A tryptophan sits among the helices and strands of an arginine-rich site on the target, a SprT-like domain-containing protein from a marine sediment metagenome. All structures and binding effects described here were predicted by computation, not measured in a laboratory.

Target sequence: MKLTKEQKWLRTIRWLRRNFPSNLPTRIRSERMKDCGDTTYFEKMENFRICIRKSQSLDSKLDTLLHEYAHYLTWFGAESEIKDHGSEWGITYAKIYRTFLEWDFGRSK

Starting minibinder: MSEKQLKDIEIYLKVVLEVLIEIIESLITKSSSGKDKKTEEHILEDIVFVVDQLESILSILKQ

Structure prediction before any mutation:
Amino acid sequence: MKLTKEQKWLRTIRWLRRNFPSNLPTRIRSERMKDCGDTTYFEKMENFRICIRKSQSLDSKLDTLLHEYAHYLTWFGAESEIKDHGSEWGITYAKIYRTFLEWDFGRSK
Amino acid sequence: MSEKQLKDIEIYLKVVLEVLIEIIESLITKSSSGKDKKTEEHILEDIVFVVDQLESILSILKQ
């Protein structure tokens, strides 16, 4: 079965939240924007927003989403317990990316 | 530590309510926004957010 680009985008978002949950919620939107993606924390509402530039290929949007999701997951990491701020992001991104490839490959079989 | 769990649920519910309000406003004003596909994409992304947060709340309550 062949998924549309929108279906794959939305299903990846659901997969991310189910497999890599966080204590604080994040919205995820495709937007018209200059950068490929960004992650913002809103202190007043205690939630995040991940925006991914709409004008990218699906593969680029998905790669950027995984990148920004790792920032979301590690946003407070260094301030809570971890001394190595950059390493935490890198380890998290690698874990997300590897797991995503396994999930995506399994579906196409 | 059930106090922390209740606080987490409150935060999730507050954001879910705000997003549901945005979905309703988008549906009311979609013809004025001028683009059906872009509005539909944002509505779907918001609905997915709502469903995912409700699932997270249920997971917390399962503990």

The binder's first helix lay across the target's P25, R27, M45 and N47. Its second helix met the tryptophan, W9, along with the target's L10, R14, R17, R18 and the strand from T26 to S30. Each trial altered the incumbent, the best design up to that point.

## Trial 1: K35P

In simulations of the complex, the K35P variant was predicted to bind about as favorably as the incumbent. Position 35 lay in the binder's loop, where neither lysine nor proline kept lasting contact with the target. Proline restricts the backbone, but this loop apparently tolerated it. The change was not kept.

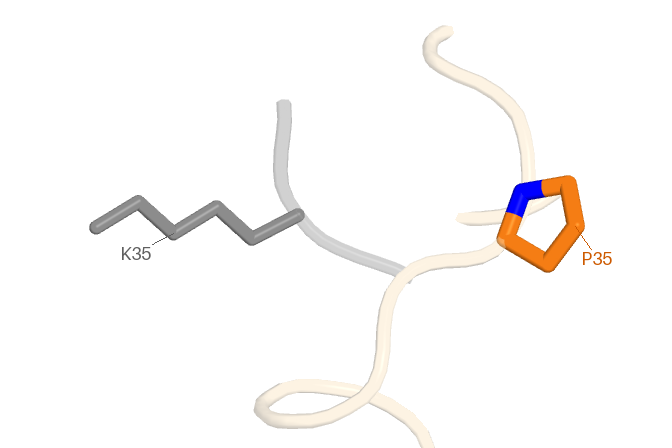
K35P, with the old binder laid onto the new pose and no target residue near enough to draw; close-ups show old side chains gray, new ones orange and target residues blue. Throughout, dashed lines are the polar contacts of just the one model drawn; the discussion ignores those that don't recur across predictions.

## Trial 2: F49I/E55D

The F49I/E55D variant was predicted to bind less tightly than the incumbent and was dropped. On the binder's second helix, F49 had nestled against the target's R17, P25, T26 and R27, while E55 formed salt bridges with R14 and R18. The variant could not be placed reliably. Losing the broad ring, shortening the acid's reach, or both may have been responsible.

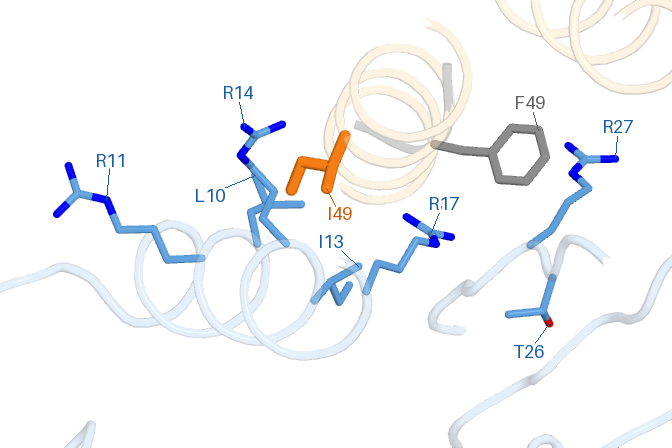
F49I, laid onto the earlier design's pose, near target R14, R17, T26 and R27.

## Trial 3: E45N/F49L

The E45N/F49L variant's modelled grip was looser than before, so the incumbent stayed. The binder's E45, also on the second helix, had hydrogen-bonded to the target's W9 and S30 and rested against R29. Asparagine is shorter and uncharged, and leucine lacks the flat face of F49. No dependable pose emerged, and the two effects could not be separated.

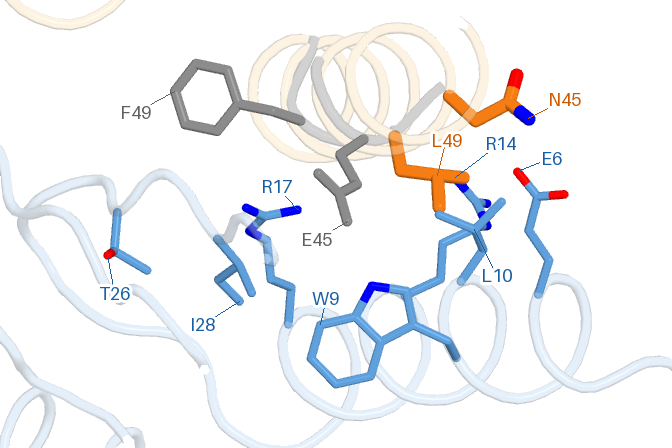
E45N/F49L, laid onto the earlier design's pose, near target W9, L10, R17 and T26.

## Trial 4: S56A

Once S56A was introduced, the binder was predicted to be neither tighter nor weaker. Alanine generally suits a helix, but this second-helix position held no persistent target contact with either residue. Elsewhere, the binder's E18 lost its contact with target M45 at no evident cost. The change was not kept.

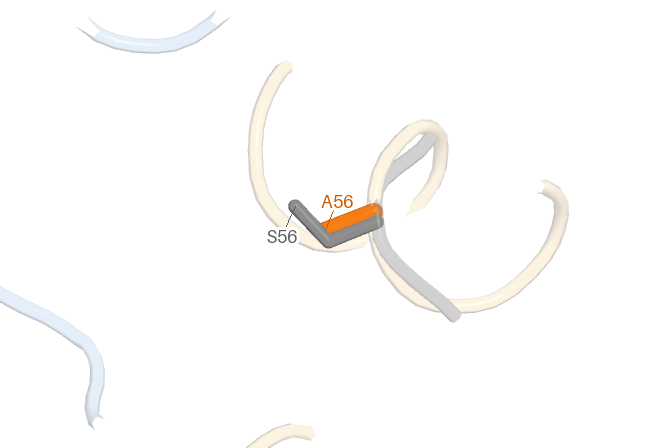
S56A, with no target residue close enough to be drawn.

## Trial 5: D52E/Q53K

With D52E/Q53K, the binder was expected to bind worse, and the pair was discarded. D52, on the binder's second helix, had lain against the target's R14 and R17 and formed salt bridges with both. Its neighbor Q53 only grazed target R17 and P25. The variant's pose was uncertain. A longer acid may have fitted poorly, or the lysine may have been repelled by the arginines.

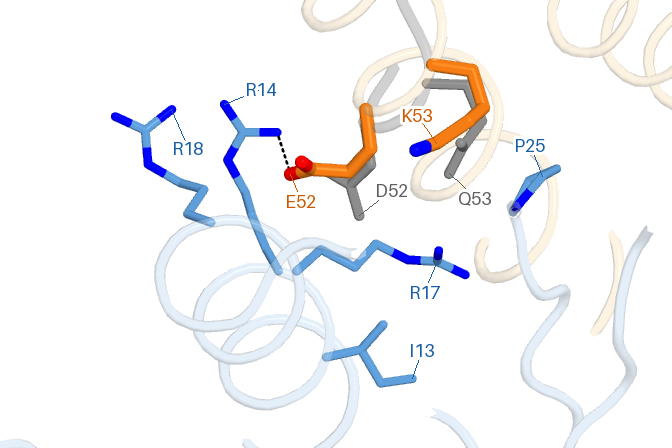
D52E/Q53K near target R14, R17, R18 and P25.

## Trial 6: K38Q/K62N

The K38Q/K62N change seemed to help predicted binding, and this variant became the incumbent. In the binder's loop, K38 had only brushed the target's K54. Q38 settled against that lysine and hydrogen-bonded to the backbone of target S30. Position 62, at the end of the second helix, stayed out of regular contact. Removing positive charge near a basic surface plausibly helped, though neither change was tested alone.

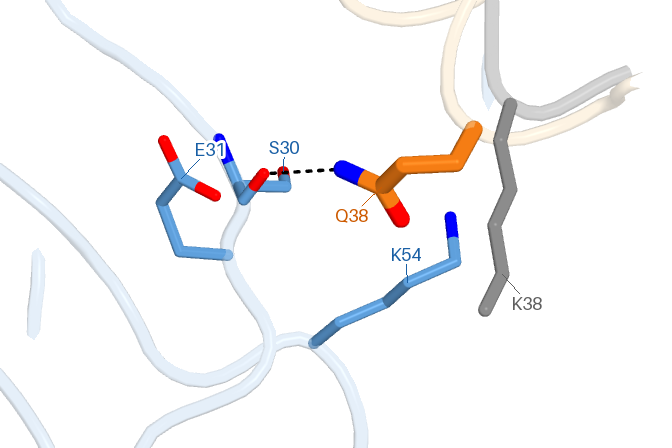
K38Q with target S30, E31 and K54.

## Trial 7: K14R/D46F

In simulations, the K14R/D46F variant was predicted to bind far less favorably than the incumbent and was rejected. K14, on the binder's first helix, had scarcely reached the target's M45. D46, on the second, had formed salt bridges with target R27 and R29, which phenylalanine cannot do. Their loss seemed the likelier cause, but the paired changes and an unreliable pose left that open.

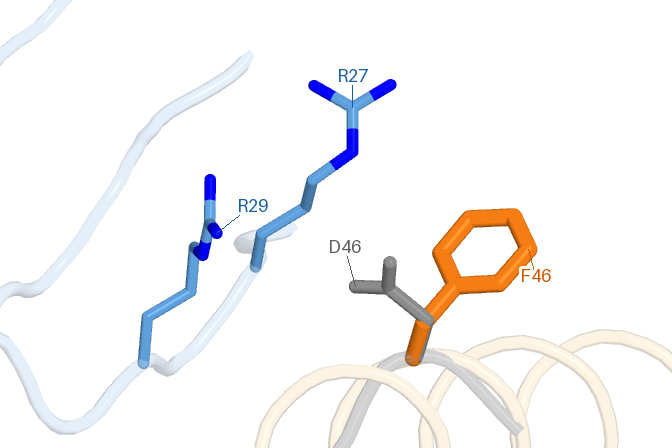
D46F beside target R27 and R29.

## Trial 8: E41Y/L44R

The E41Y/L44R variant was computed to bind less tightly than the incumbent and was set aside. Early in the binder's second helix, E41 had hydrogen-bonded to the target's S30 and paired with K54 and K61, while L44 leaned on target L10. The variant gave no trustworthy pose. Tyrosine removed an acid facing lysines and arginine put charge at a hydrophobic contact; either could have hurt.

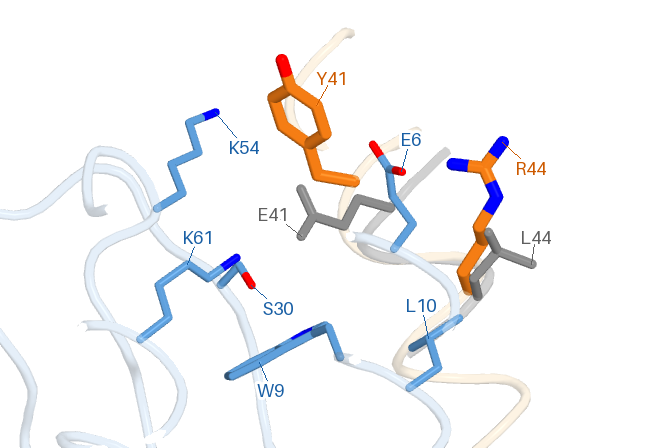
E41Y/L44R near target W9, L10, S30, K54 and K61.

## Trial 9: E45R/D52S

The E45R/D52S variant's predicted grip was far looser than before, and the incumbent stood. The binder gave up both the glutamate that bonded to target W9 and S30 and the aspartate that bridged target R14 and R17. No convincing pose was found. Putting arginine beside the target's R29 while removing two acids probably spoiled the charge match, though each change's share was unknown.

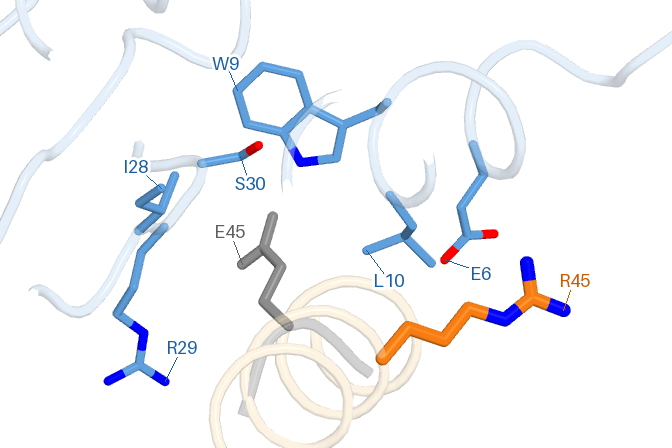
E45R, laid onto the earlier design's pose, near target W9, I28, R29 and S30.

## Trial 10: L61I

Once L61I was introduced, modelled binding stayed about the same. Near the end of the binder's second helix, neither isomer engaged the target consistently. The binder's Y12 gained a contact with target L24, without apparent benefit. The change was not kept.

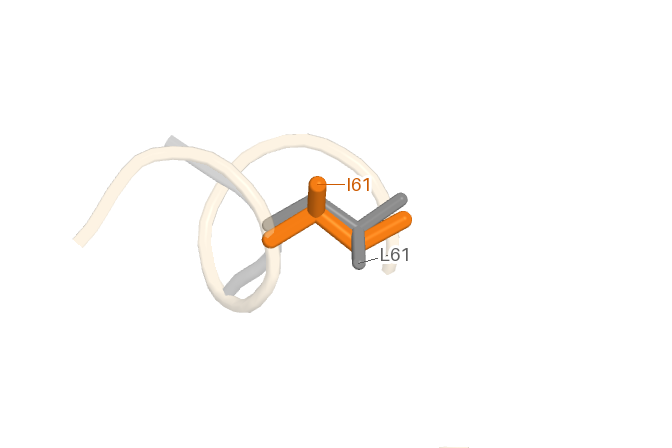
L61I, with no target residue within drawing range.

## Trial 11: F49Y

With F49Y alone, the binder was predicted to bind worse, so phenylalanine stayed. Tyrosine kept the ring that had fitted among the target's R17, P25, T26 and R27, yet the variant could not be positioned with confidence. The added hydroxyl may have lacked room or a hydrogen-bonding partner.

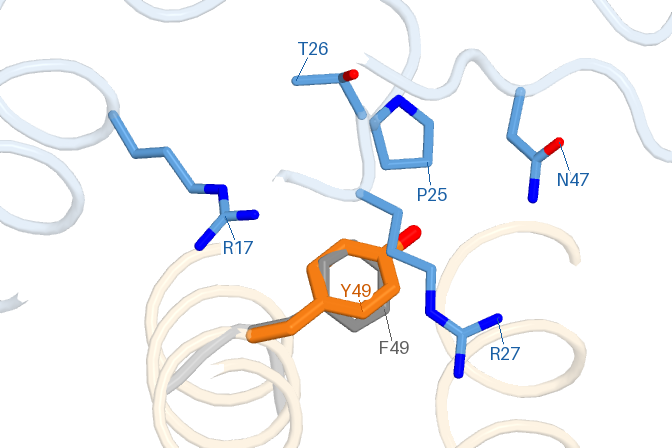
F49Y with target R17, P25, T26, R27 and N47.

## Trial 12: F49N

The F49N change seemed to hurt computed binding and was dropped. Small, polar asparagine offers little surface to cover the target's P25 and the hydrocarbon stems of R17 and R27, and the pose was again uncertain. Together with the tyrosine result, and consistent with the isoleucine and leucine pairs, this suggested that the spot favored phenylalanine's particular shape and nonpolar character.

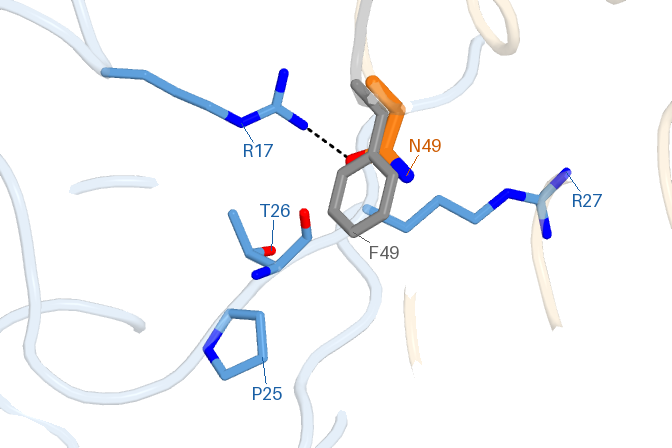
F49N with target R17, P25, T26 and R27.

## Trial 13: H42Q

In simulations, the H42Q variant was predicted to bind more favorably than the incumbent and replaced it. On the binder's second helix, H42 had rested against the target's R29 and hydrogen-bonded to the S30 backbone. Glutamine kept those contacts and added a hydrogen bond to R29, perhaps because its flexible amide could orient more freely.

The binder's E45 also drew against target S30. Meanwhile, binder Y12 and V15 lost contact with target N23 and P25, respectively, and binder Q38 lost its bond to the S30 backbone, which was apparently dispensable here.

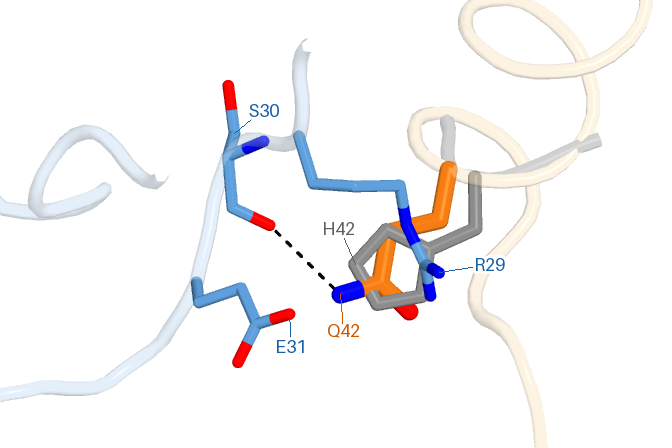
H42Q with target R29, S30 and E31.

## Trial 14: Y12R

The Y12R variant was predicted to bind far more tightly than the incumbent and took its place. On the binder's first helix, Y12 had lain against the target's P25. R12 instead hydrogen-bonded to the backbone of S22 in the same target loop. Arginine's long side chain is well suited to reaching a backbone carbonyl. However, tyrosine had also bonded to that backbone in the starting design, so the contacts did not fully explain so large a gain.

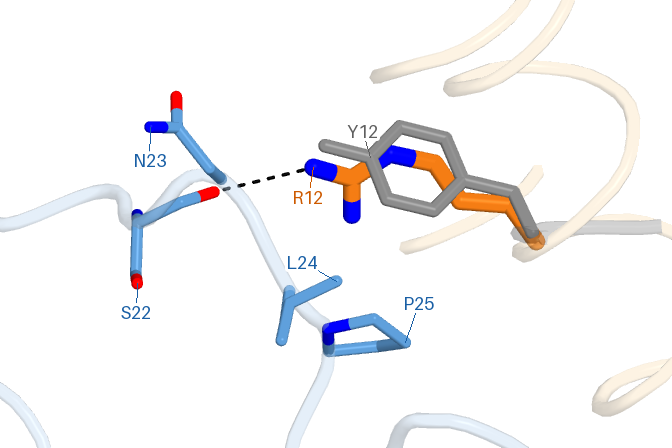
Y12R with target S22, N23, L24 and P25.

## Trial 15: K14R

The K14R variant's modelled grip was no tighter or looser than before, and lysine stayed. Where the binder's K14 had only skimmed the target's M45, arginine lay against it and formed a salt bridge with target E46. These extra contacts brought no clear gain, perhaps because exposed salt bridges compete with water. The result also pointed to D46F as the damaging change in trial 7, although the incumbent had since changed.

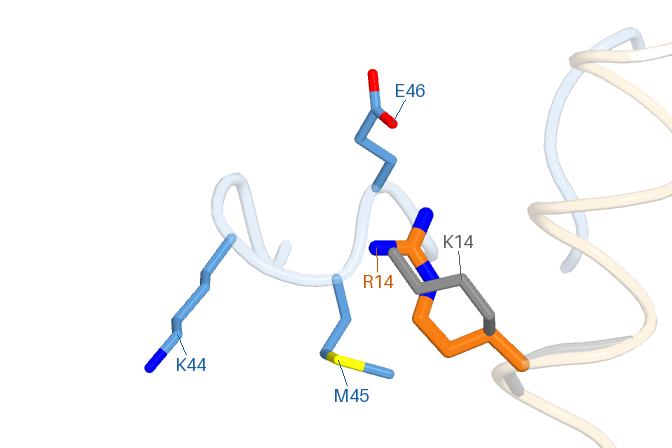
K14R with target K44, M45 and E46.

## Trial 16: D52A

Once D52A was introduced, the binder became weaker in the predictions, and the change was rejected. Alanine lost the salt bridges to the target's R14 and R17, keeping only a glancing contact with R17. The binder's E41 also lost its hydrogen bond to target S30. Tested alone, this change supported the value of an acid here. The earlier glutamate pair left open whether its length mattered too.

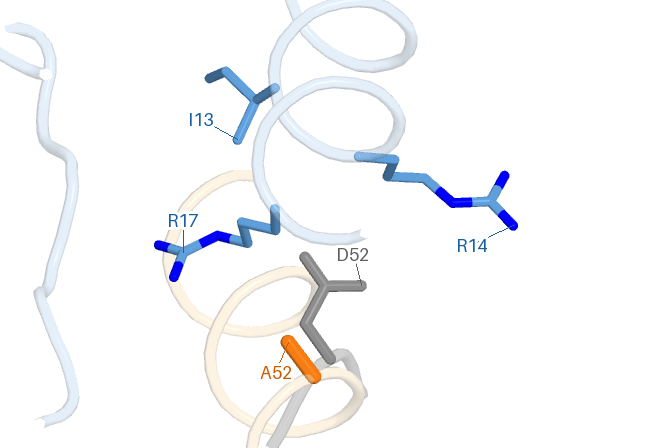
D52A with target I13, R14 and R17.

## The final design

The best design came from trial 14 and carried Y12R/K38Q/H42Q/K62N. It was predicted to bind far better than the starting design, with a confidently modelled interface.

Final sequence: MSEKQLKDIEIRLKVVLEVLIEIIESLITKSSSGKDKQTEEQILEDIVFVVDQLESILSILNQ

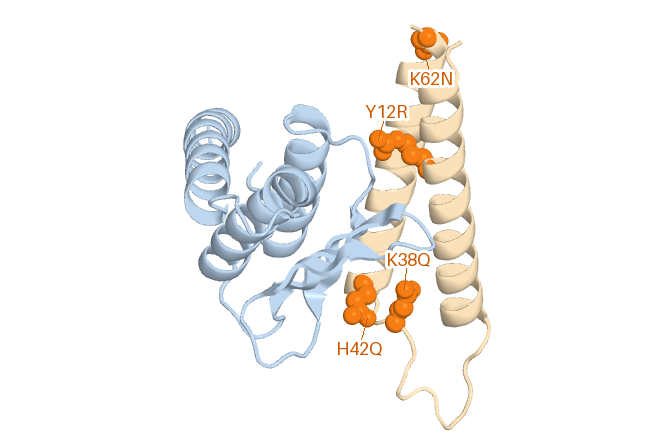
The final complex, with the target pale blue, the binder pale orange and side chains that differ from the start as orange spheres.

## What the target wants

The predictions favored an acidic second helix built around F49, whose ring sat among the target's R17, P25, T26 and R27. The binder's D52 and E55 met target R14, R17 and R18, D46 paired with target R27, E45 bonded to target W9 and S30, and E41 reached target S30 and K61. Of these, only F49 and D52 were tested singly, so the case for the others rested on contacts and paired changes. The binder's L44 and V48 added nonpolar contact with target L10 and R14.

The predictions also favored glutamine at binder position 42, against target R29 and S30, and arginine at position 12, reaching the target's S22 backbone. Q38 and N62 were supported only as a pair. The first helix's I11, V15, V19 and E22 contacted the target but were never varied, while the changes tried at binder positions 14, 35, 56 and 61 made little difference on their own.

The predictions argued against replacing F49, even with tyrosine, and against stripping acids from the second helix or adding positive charge where it faces the target's arginines.